# Substitutions in an antibody Fv against a pentatricopeptide repeat protein

Target, a pentatricopeptide repeat-containing protein from Pentapetalae: MSRADSHCTPHAAAYALLVHGFCRNGFVLEALKVLRAMVGADMAPAADSRTRVYRSLLREARIGEAKELDAALRCVGDGGEGFGKVVNLLDRMIGNWVK

Starting Fv, numbered sequentially along each chain (its residues are marked HC or LC, the target's are unmarked): VH: EVQLVESGGGLIQPGGSLRLSCVVSGFTLNHAVMSWIRQAPGKGLEWVSVIRTSGDTDYADSVKGRFTISRDSSQNTLYLQMNSLRAEDTAVYYCARENDDGVAWGQGTLVTVSS VL: DIQMTQSPSPLSASVGDRVTITCQASQDFSNLLNWYQQKPGKAPKLLIHDASKLEAGVPSRFSGSGSGTDFTFTISSLQPEDIATYYCQQFGPGVLTFGGGTKVEIK

Co-folded model of the target and the binder:
């Protein structure tokens, strides 16, 4: 119920706005940090937020990372588990972002 | 509010060189993924080159080694240096910003490569 | 990389007809497929993003659908001002990829 209601909570809406704003303005690393905070708090990102990050990673030629993260995030939204795996993936992506 | 204005097109002989410019406004050039897209007369749209926020670049196989994309953020200007021009490079060249709403386009500048 | 196969090209239809244009991608990039309208002498104009999301100010007779690698663009009732060439576009492996275009003419 709580994961299904992520779009109804004040925290989920605020995180979505940040993800969208960072993606729109070309701040992909900051969008990843917002996703990391969401998933670390056991919140599943909405489909629209996943799509915007996926698109942003594609534009930056981060194709493998885009596909891996998208697949991992879908599992969180589908079964209500996998948050730890997504956290680890995001920590790796954020840590390696520079190059 | 976003504007992209291309210039520098013209008539050039095969083997010649030309530099296209695209002056932008309404956004920060270094935080945008920018592309050149071309369209030969009566033909479809063809991606040519991209410069990403990191400064990484890529090129279509048809232009690799001959074309160079670059930017100067202090002038809000994107460039395409075109060397060793060929007849098949004849096209309208569009400057484009990639964003969440798709591609924002300039009006294009015509390059004609003809003897 | 990604190849985009767009059909038909060209297309002739009467005013009021339902027009359907298809686009098939060689790879699945999660429905990040856009549709553009281009009139002669002008830059392309975005109509639909992310397969089905209509841009503000675009008439409701335009729609898009599809997922994975198969996408459809529809004009429910063709109008004279819809004479144009239509392109699908997807973000490939870090680059833009366009379909070959569909020129829509009125007969």
């Amino acid at each position: 119920m709580s994961r299904a209601d992520s779009h109804c909570t004040p925290h989920a809406a605020a995180y979505a706005l940040l993800v969208h704003g960072f993606c729109r303005n070309g701040f992909v690393l900051e969008a990843l940090k917002v996703l990391r905070a969401m998933v670390g708090a056991d919140m599943a990102p909405a489909a629209d937020s996943r799509t915007r990050v996926y698109r942003s990673l594609l534009r930056e030629a981060r194709i493998g990372e885009a596909k891996e993260l998208d697949a991992a995030l879908r599992c969180v939204g589908d079964g209500g588990e996998g948050f730890g795996k997504v956290v680890n993936l995001l920590d790796r992506m954020i840590g390696n972002w520079v190059k | 509010e976003v504007q992209l204005v291309e210039s520098g097109g013209g008539l050039i002989q095969p083997g010649g060189s030309l530099r296209l410019s695209c002056v932008v406004s309404g956004f920060t050039l270094n935080h945008a993924v920018m592309s050149w897209i071309r369209q030969a007369p009566g033909k479809g749209l063809e991606w040519v080159s991209v410069i990403r926020t990191s400064g990484d670049t890529d090129y279509a196989d048809s232009v690799k080694g001959r074309f160079t994309i670059s930017r100067d953020s202090s002038q809000n200007t994107l460039y395409l240096q075109m060397n060793s021009l060929r007849a098949e490079d004849t096209a309208v060249y569009y400057c484009a910003r990639e964003n969440d709403d798709g591609v924002a386009w300039g009006q294009g500048t015509l390059v004609t490569v003809s003897s | 990389d990604i190849q985009m196969t767009q059909s038909p090209s060209p297309l002739s239809a009467s005013v009021g007809d339902r027009v359907t244009i298809t686009c098939q991608a060689s790879q699945d990039f999660s429905n990040l497929l856009n549709w553009y309208q281009q009139k002669p002498g002008k830059a392309p104009k975005l109509l639909i993003h992310d397969a089905s999301k209509l841009e503000a100010g675009v008439p409701s007779r335009f729609s898009g659908s599809g997922s994975g690698t198969d996408f459809t663009f529809t004009i429910s009732s063709l109008q004279p001002e819809d004479i144009a060439t239509y392109y699908c576009q997807q973000f490939g492996p870090g680059v833009l990829t366009f379909g070959g275009g569909t020129k829509v003419e009125i007969k």

Every structure and binding outcome described here is computed, not measured.

## Loops around R55, R59 and E60

The first candidate is HC R52→Y + HC T53→I + LC D50→K. Originally, HC R52 hydrogen-bonds to the R59 backbone, HC T53 hydrogen-bonds to E60, and LC D50 pairs with R55. Predicted binding is much weaker than at the start. No reliable pose emerges, though a lysine facing R55 would plausibly turn attraction into repulsion.

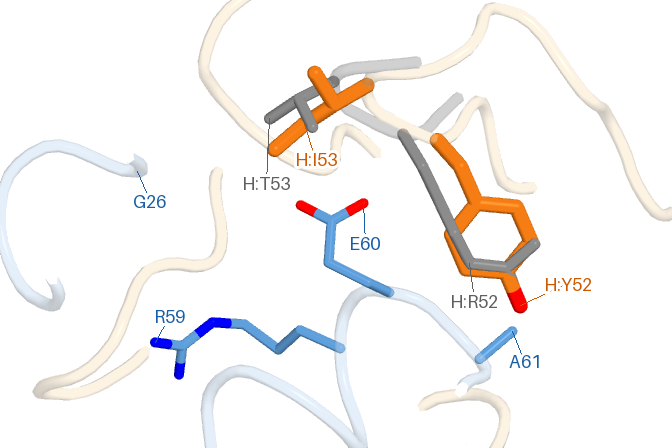
HC R52→Y + HC T53→I overlaid on the earlier pose near G26, R59, E60 and A61, with old side chains gray, new ones orange and target residues blue. Each close-up shows one of several predicted models, with close polar atoms joined by dashes; the description keeps to bonds found in a majority of the models.

HC D100→N + LC F91→Y + LC P93→R replaces an aspartate paired with R52, R55 and R59, a ring against R55 and R59, and a proline against I63. The modelled interaction gets much weaker. The pose moves, HC N100 only contacts C23, and LC R93 sits near K67. Lost salt bridges and added repulsion probably both contribute.

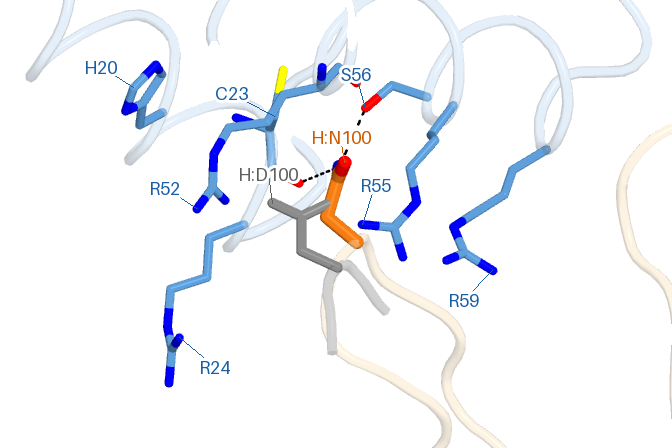
HC D100→N with R24, R52, R55 and R59.

HC N99→D + LC F91→E alters a backbone hydrogen-bond partner of R59 and the same light-chain ring. The pair is predicted to stabilize the complex and becomes the current lead. HC D99 keeps the backbone bond, while LC E91 and the unchanged HC E98 form salt bridges with R59. Added negative charge appears to suit this arginine-rich surface.

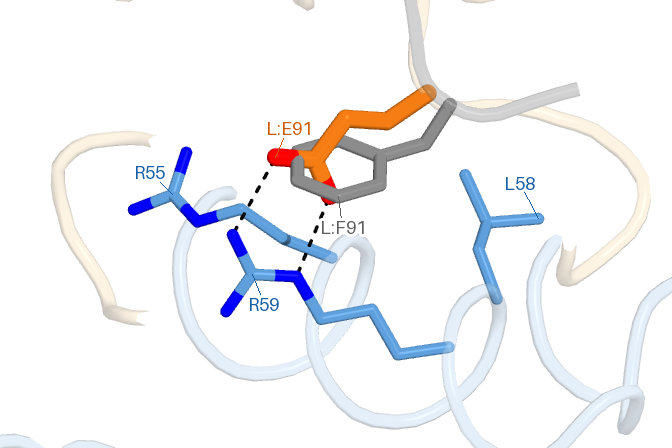
LC F91→E with R55, L58 and R59.

## HC D100 and the basic patch

In HC H31→Y + HC D100→W, the histidine lies against F27, and the aspartate contacts R24, pairs with R52 and bonds to R55 through the backbone. Predicted binding is weaker than the current lead's. HC Y31 still meets F27 and HC W100 reaches H20, but the extra surface apparently cannot replace the salt bridge.

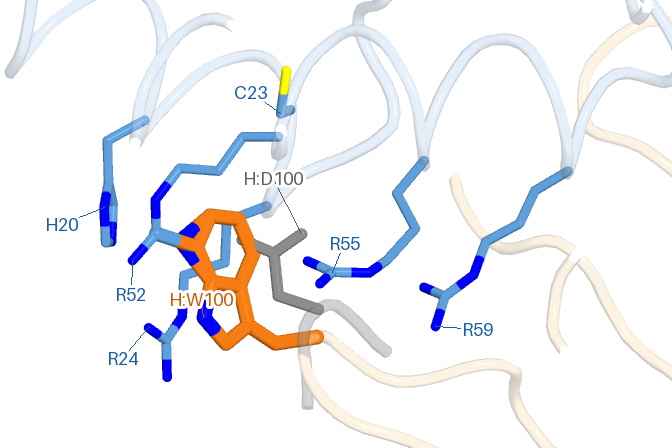
HC D100→W with H20, R24, R52 and R55.

HC T53→R + HC D100→Y changes that aspartate along with the threonine bonded to E60. This is predicted to destabilize the complex greatly. HC R53 gains a salt bridge with E60, but HC Y100 offers R52 a hydrogen bond in place of a charge pair, a likely cost.

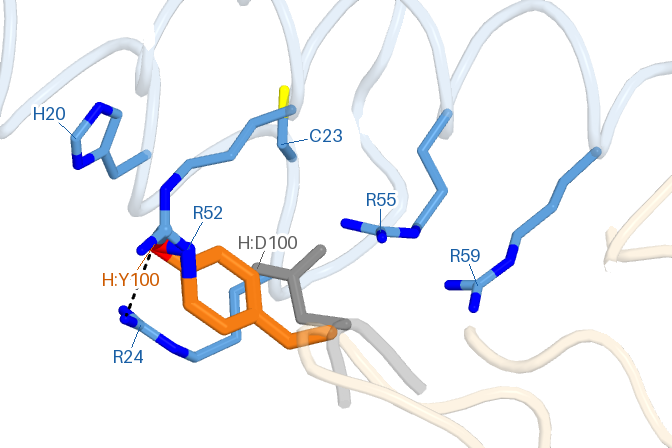
HC D100→Y with H20, R24, R52 and R55.

## The light chain near Y54

HC D99→S + LC L32→Y involves the backbone link to R59 and a leucine resting against Y54 and R55. Predicted binding is essentially unchanged, and the current lead stays. LC Y32 additionally reaches T51, while HC S99 loses the backbone bond. Salt bridges rearrange nearby, so gains and losses may cancel.

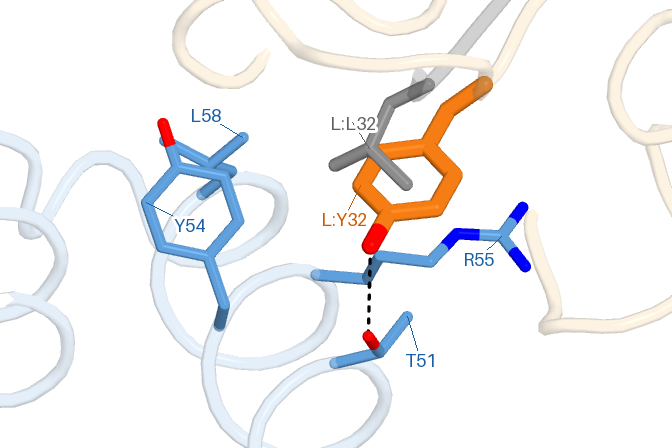
LC L32→Y with T51, Y54 and R55.

HC R52→H + HC E98→L + LC L32→V replaces two partners of R59 and the same leucine. The modelled interaction weakens sharply. HC L98 cannot form a salt bridge, the shorter LC V32 misses Y54, and HC T53 loses E60. Any of these could contribute.

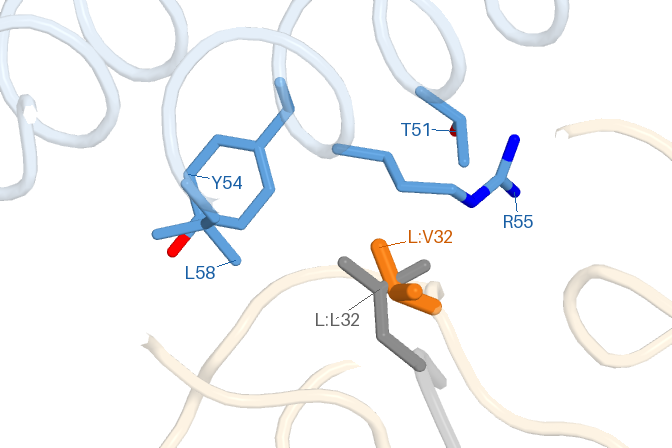
LC L32→V with Y54, R55 and L58.

LC F29→R + LC G92→P exchanges a ring lying against L58 and K67, and a glycine that grazes L58 and I63. Predicted binding weakens. LC R29 makes a backbone hydrogen bond with Y54 and LC P92 hardly engages, suggesting that lost nonpolar contact goes uncompensated.

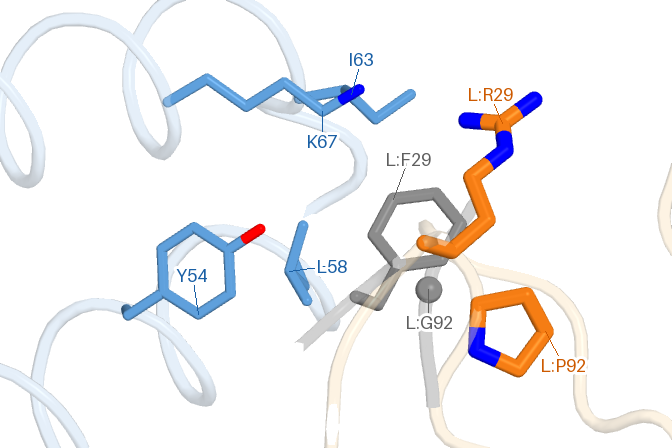
LC F29→R + LC G92→P with Y54, L58, I63 and K67.

HC T53→D + LC F29→N removes that ring together with the threonine bonded to E60. The result is much weaker predicted binding. LC N29 hydrogen-bonds to Y54 but leaves L58, and HC D53 probably repels E60. Acids evidently do not suit every part of this surface.

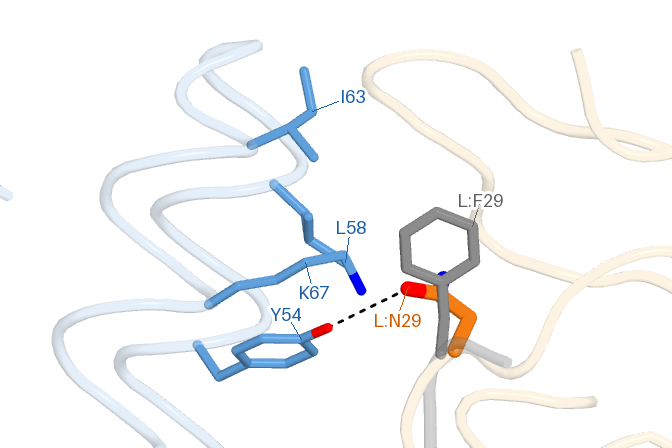
LC F29→N with Y54, L58 and K67.

## HC CDR2 and CDR3

HC T53→K + HC D100→S again alters the partners of E60 and R52. A large destabilization of the complex is predicted. HC K53 bonds to the G26 backbone and HC S100 to R52. Although neighboring acids gain salt bridges, they seem unable to offset the lost aspartate or the longer side chain at HC 53.

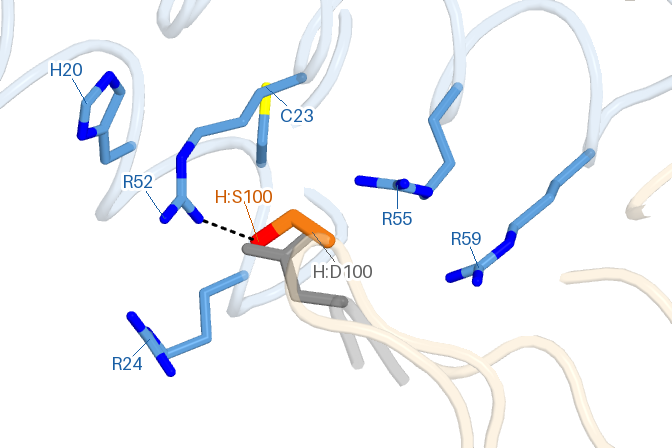
HC D100→S with C23, R52 and R55.

HC S54→R + LC P93→Q changes residues that only brush the target, the serine at E60 and the proline at L58 and I63. The modelled interaction gets stronger, making this the current lead. HC R54 lies along W97 and bonds to its backbone, while LC Q93 remains marginal. The added reach may outweigh the like charge of nearby R62.

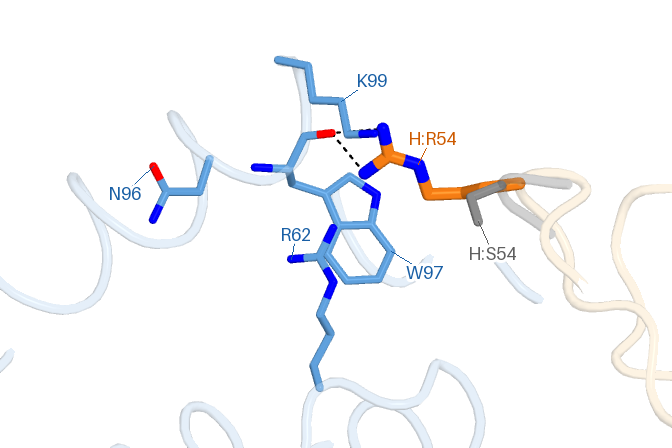
HC S54→R with R62, W97 and K99.

In HC R52→G + HC D100→H, the arginine contacts R59, E60 and A61, and the aspartate now pairs with R24 and R52. Predicted binding becomes far weaker. HC G52 scarcely meets E60, HC H100 keeps only a contact with R24, and the Fv shifts, probably because both anchors are gone.

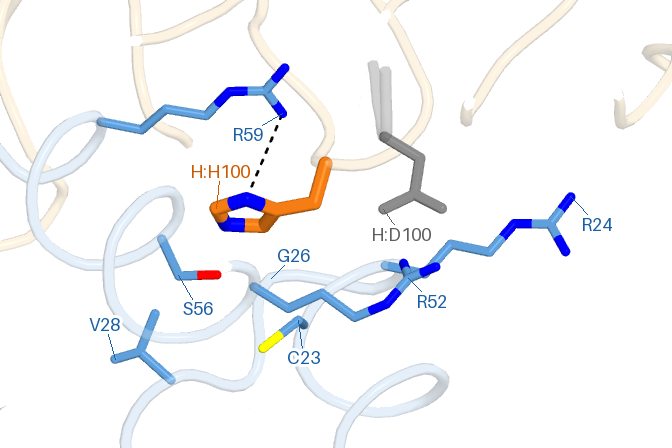
HC D100→H with R24, R52 and R59.

HC D99→E + LC E55→Q modifies the backbone partner of R59 and a residue without lasting target contact. The modelled interaction is about as strong as before, and neither substitution is kept. HC E99 makes the same backbone bond, which presumably depends little on side-chain length.

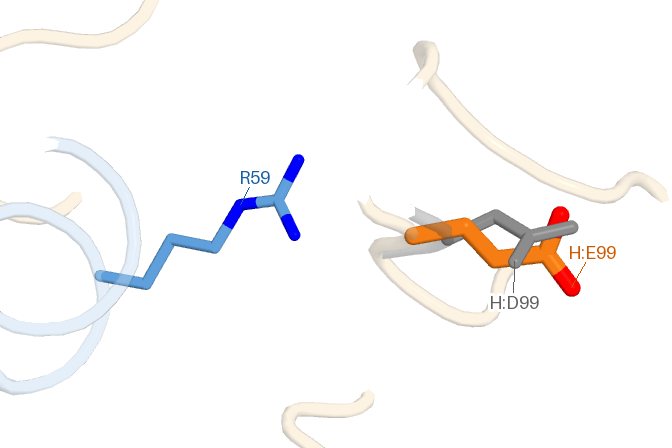
HC D99→E with R59.

## HC CDR1 and CDR2

HC L29→Y + HC V33→S + HC R52→F replaces a leucine with no stable contact, a valine skimming R59 and E60, and the arginine bonded to the R59 backbone. Predicted binding is stronger, and this candidate becomes the current lead. HC Y29 meets R24 and N25, HC F52 covers L58, R59 and A61, and HC S33 stays peripheral. HC H31 and HC T53 also move toward R59, so the gain may reflect a resettling of both loops.

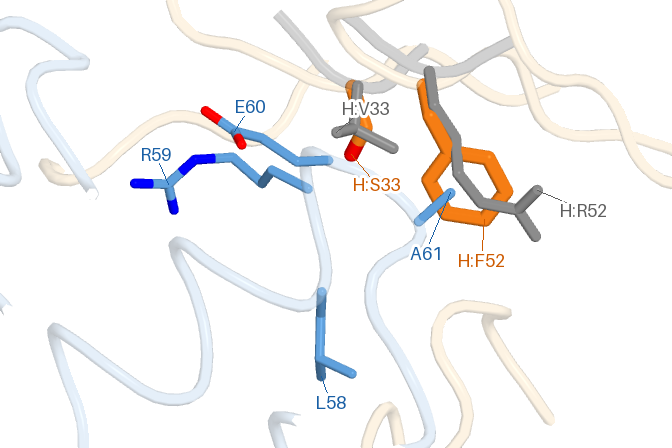
HC R52→F + HC V33→S with L58, R59, E60 and A61, the old binder overlaid on the new pose.

HC T53→Y + HC R54→D changes a threonine now bonded to the R59 backbone and an arginine contacting E60, R62 and K99. The pair is predicted to destabilize the complex. HC Y53 keeps only the main-chain part of that bonding, HC D54 makes little contact, and HC H31 loses its bonds to R59. Reach seems to matter more than charge at HC 54.

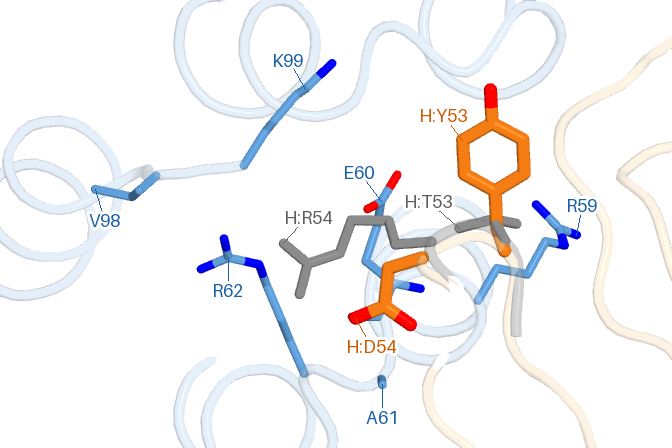
HC R54→D + HC T53→Y with R59, E60, R62 and K99.

HC Y29→L + HC D99→Q alters the tyrosine against R24 and N25 and an aspartate now only lightly touching R59. The modelled interaction gets weaker. HC Q99 gains a backbone bond with R55, but HC L29 disengages and HC H31 loses contacts, suggesting that the tyrosine helps seat its loop.

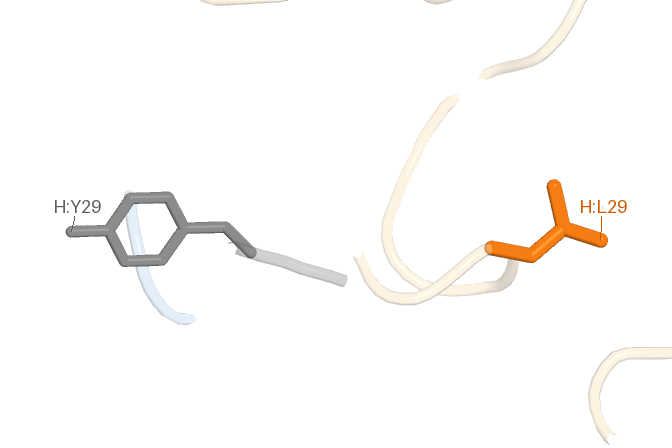
HC Y29→L, with the old binder overlaid on the new pose and no target residue near enough to draw.

## The whole interface

The best design carries HC L29→Y + HC V33→S + HC R52→F + HC S54→R + HC N99→D + LC F91→E + LC P93→Q. Its predicted binding is much stronger than at the start, and its interface is modelled with confidence.

Final sequence: VH: EVQLVESGGGLIQPGGSLRLSCVVSGFTYNHASMSWIRQAPGKGLEWVSVIFTRGDTDYADSVKGRFTISRDSSQNTLYLQMNSLRAEDTAVYYCAREDDDGVAWGQGTLVTVSS VL: DIQMTQSPSPLSASVGDRVTITCQASQDFSNLLNWYQQKPGKAPKLLIHDASKLEAGVPSRFSGSGSGTDFTFTISSLQPEDIATYYCQQEGQGVLTFGGGTKVEIK

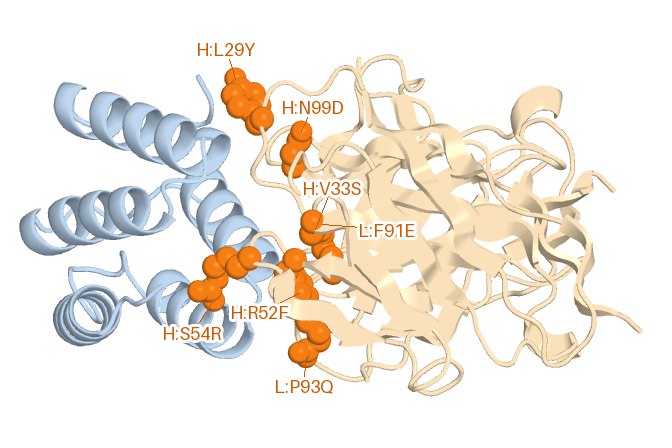
The final complex, with the target pale blue, the Fv pale orange and changed side chains as orange spheres.

The predictions favor acids facing the target's arginines: HC D100 for R52 and R59, HC D101 for R24, and HC E98, LC D50 and LC E91 for R55. Around these, they favor aromatic rings at HC 29 and HC 52, a small hydroxyl at HC 53, a long hydrogen-bond donor at HC 54, and leucine or tyrosine at LC 32 against Y54. HC H31 bonds to R59 and E60, while HC 99 appears comparatively tolerant.

Because substitutions were always combined, individual effects remain inferences. Still, every candidate replacing HC D100, HC T53 or LC F29 has weaker predicted binding. The predictions also argue against acids beside E60, and against positive charges facing R55 or K67.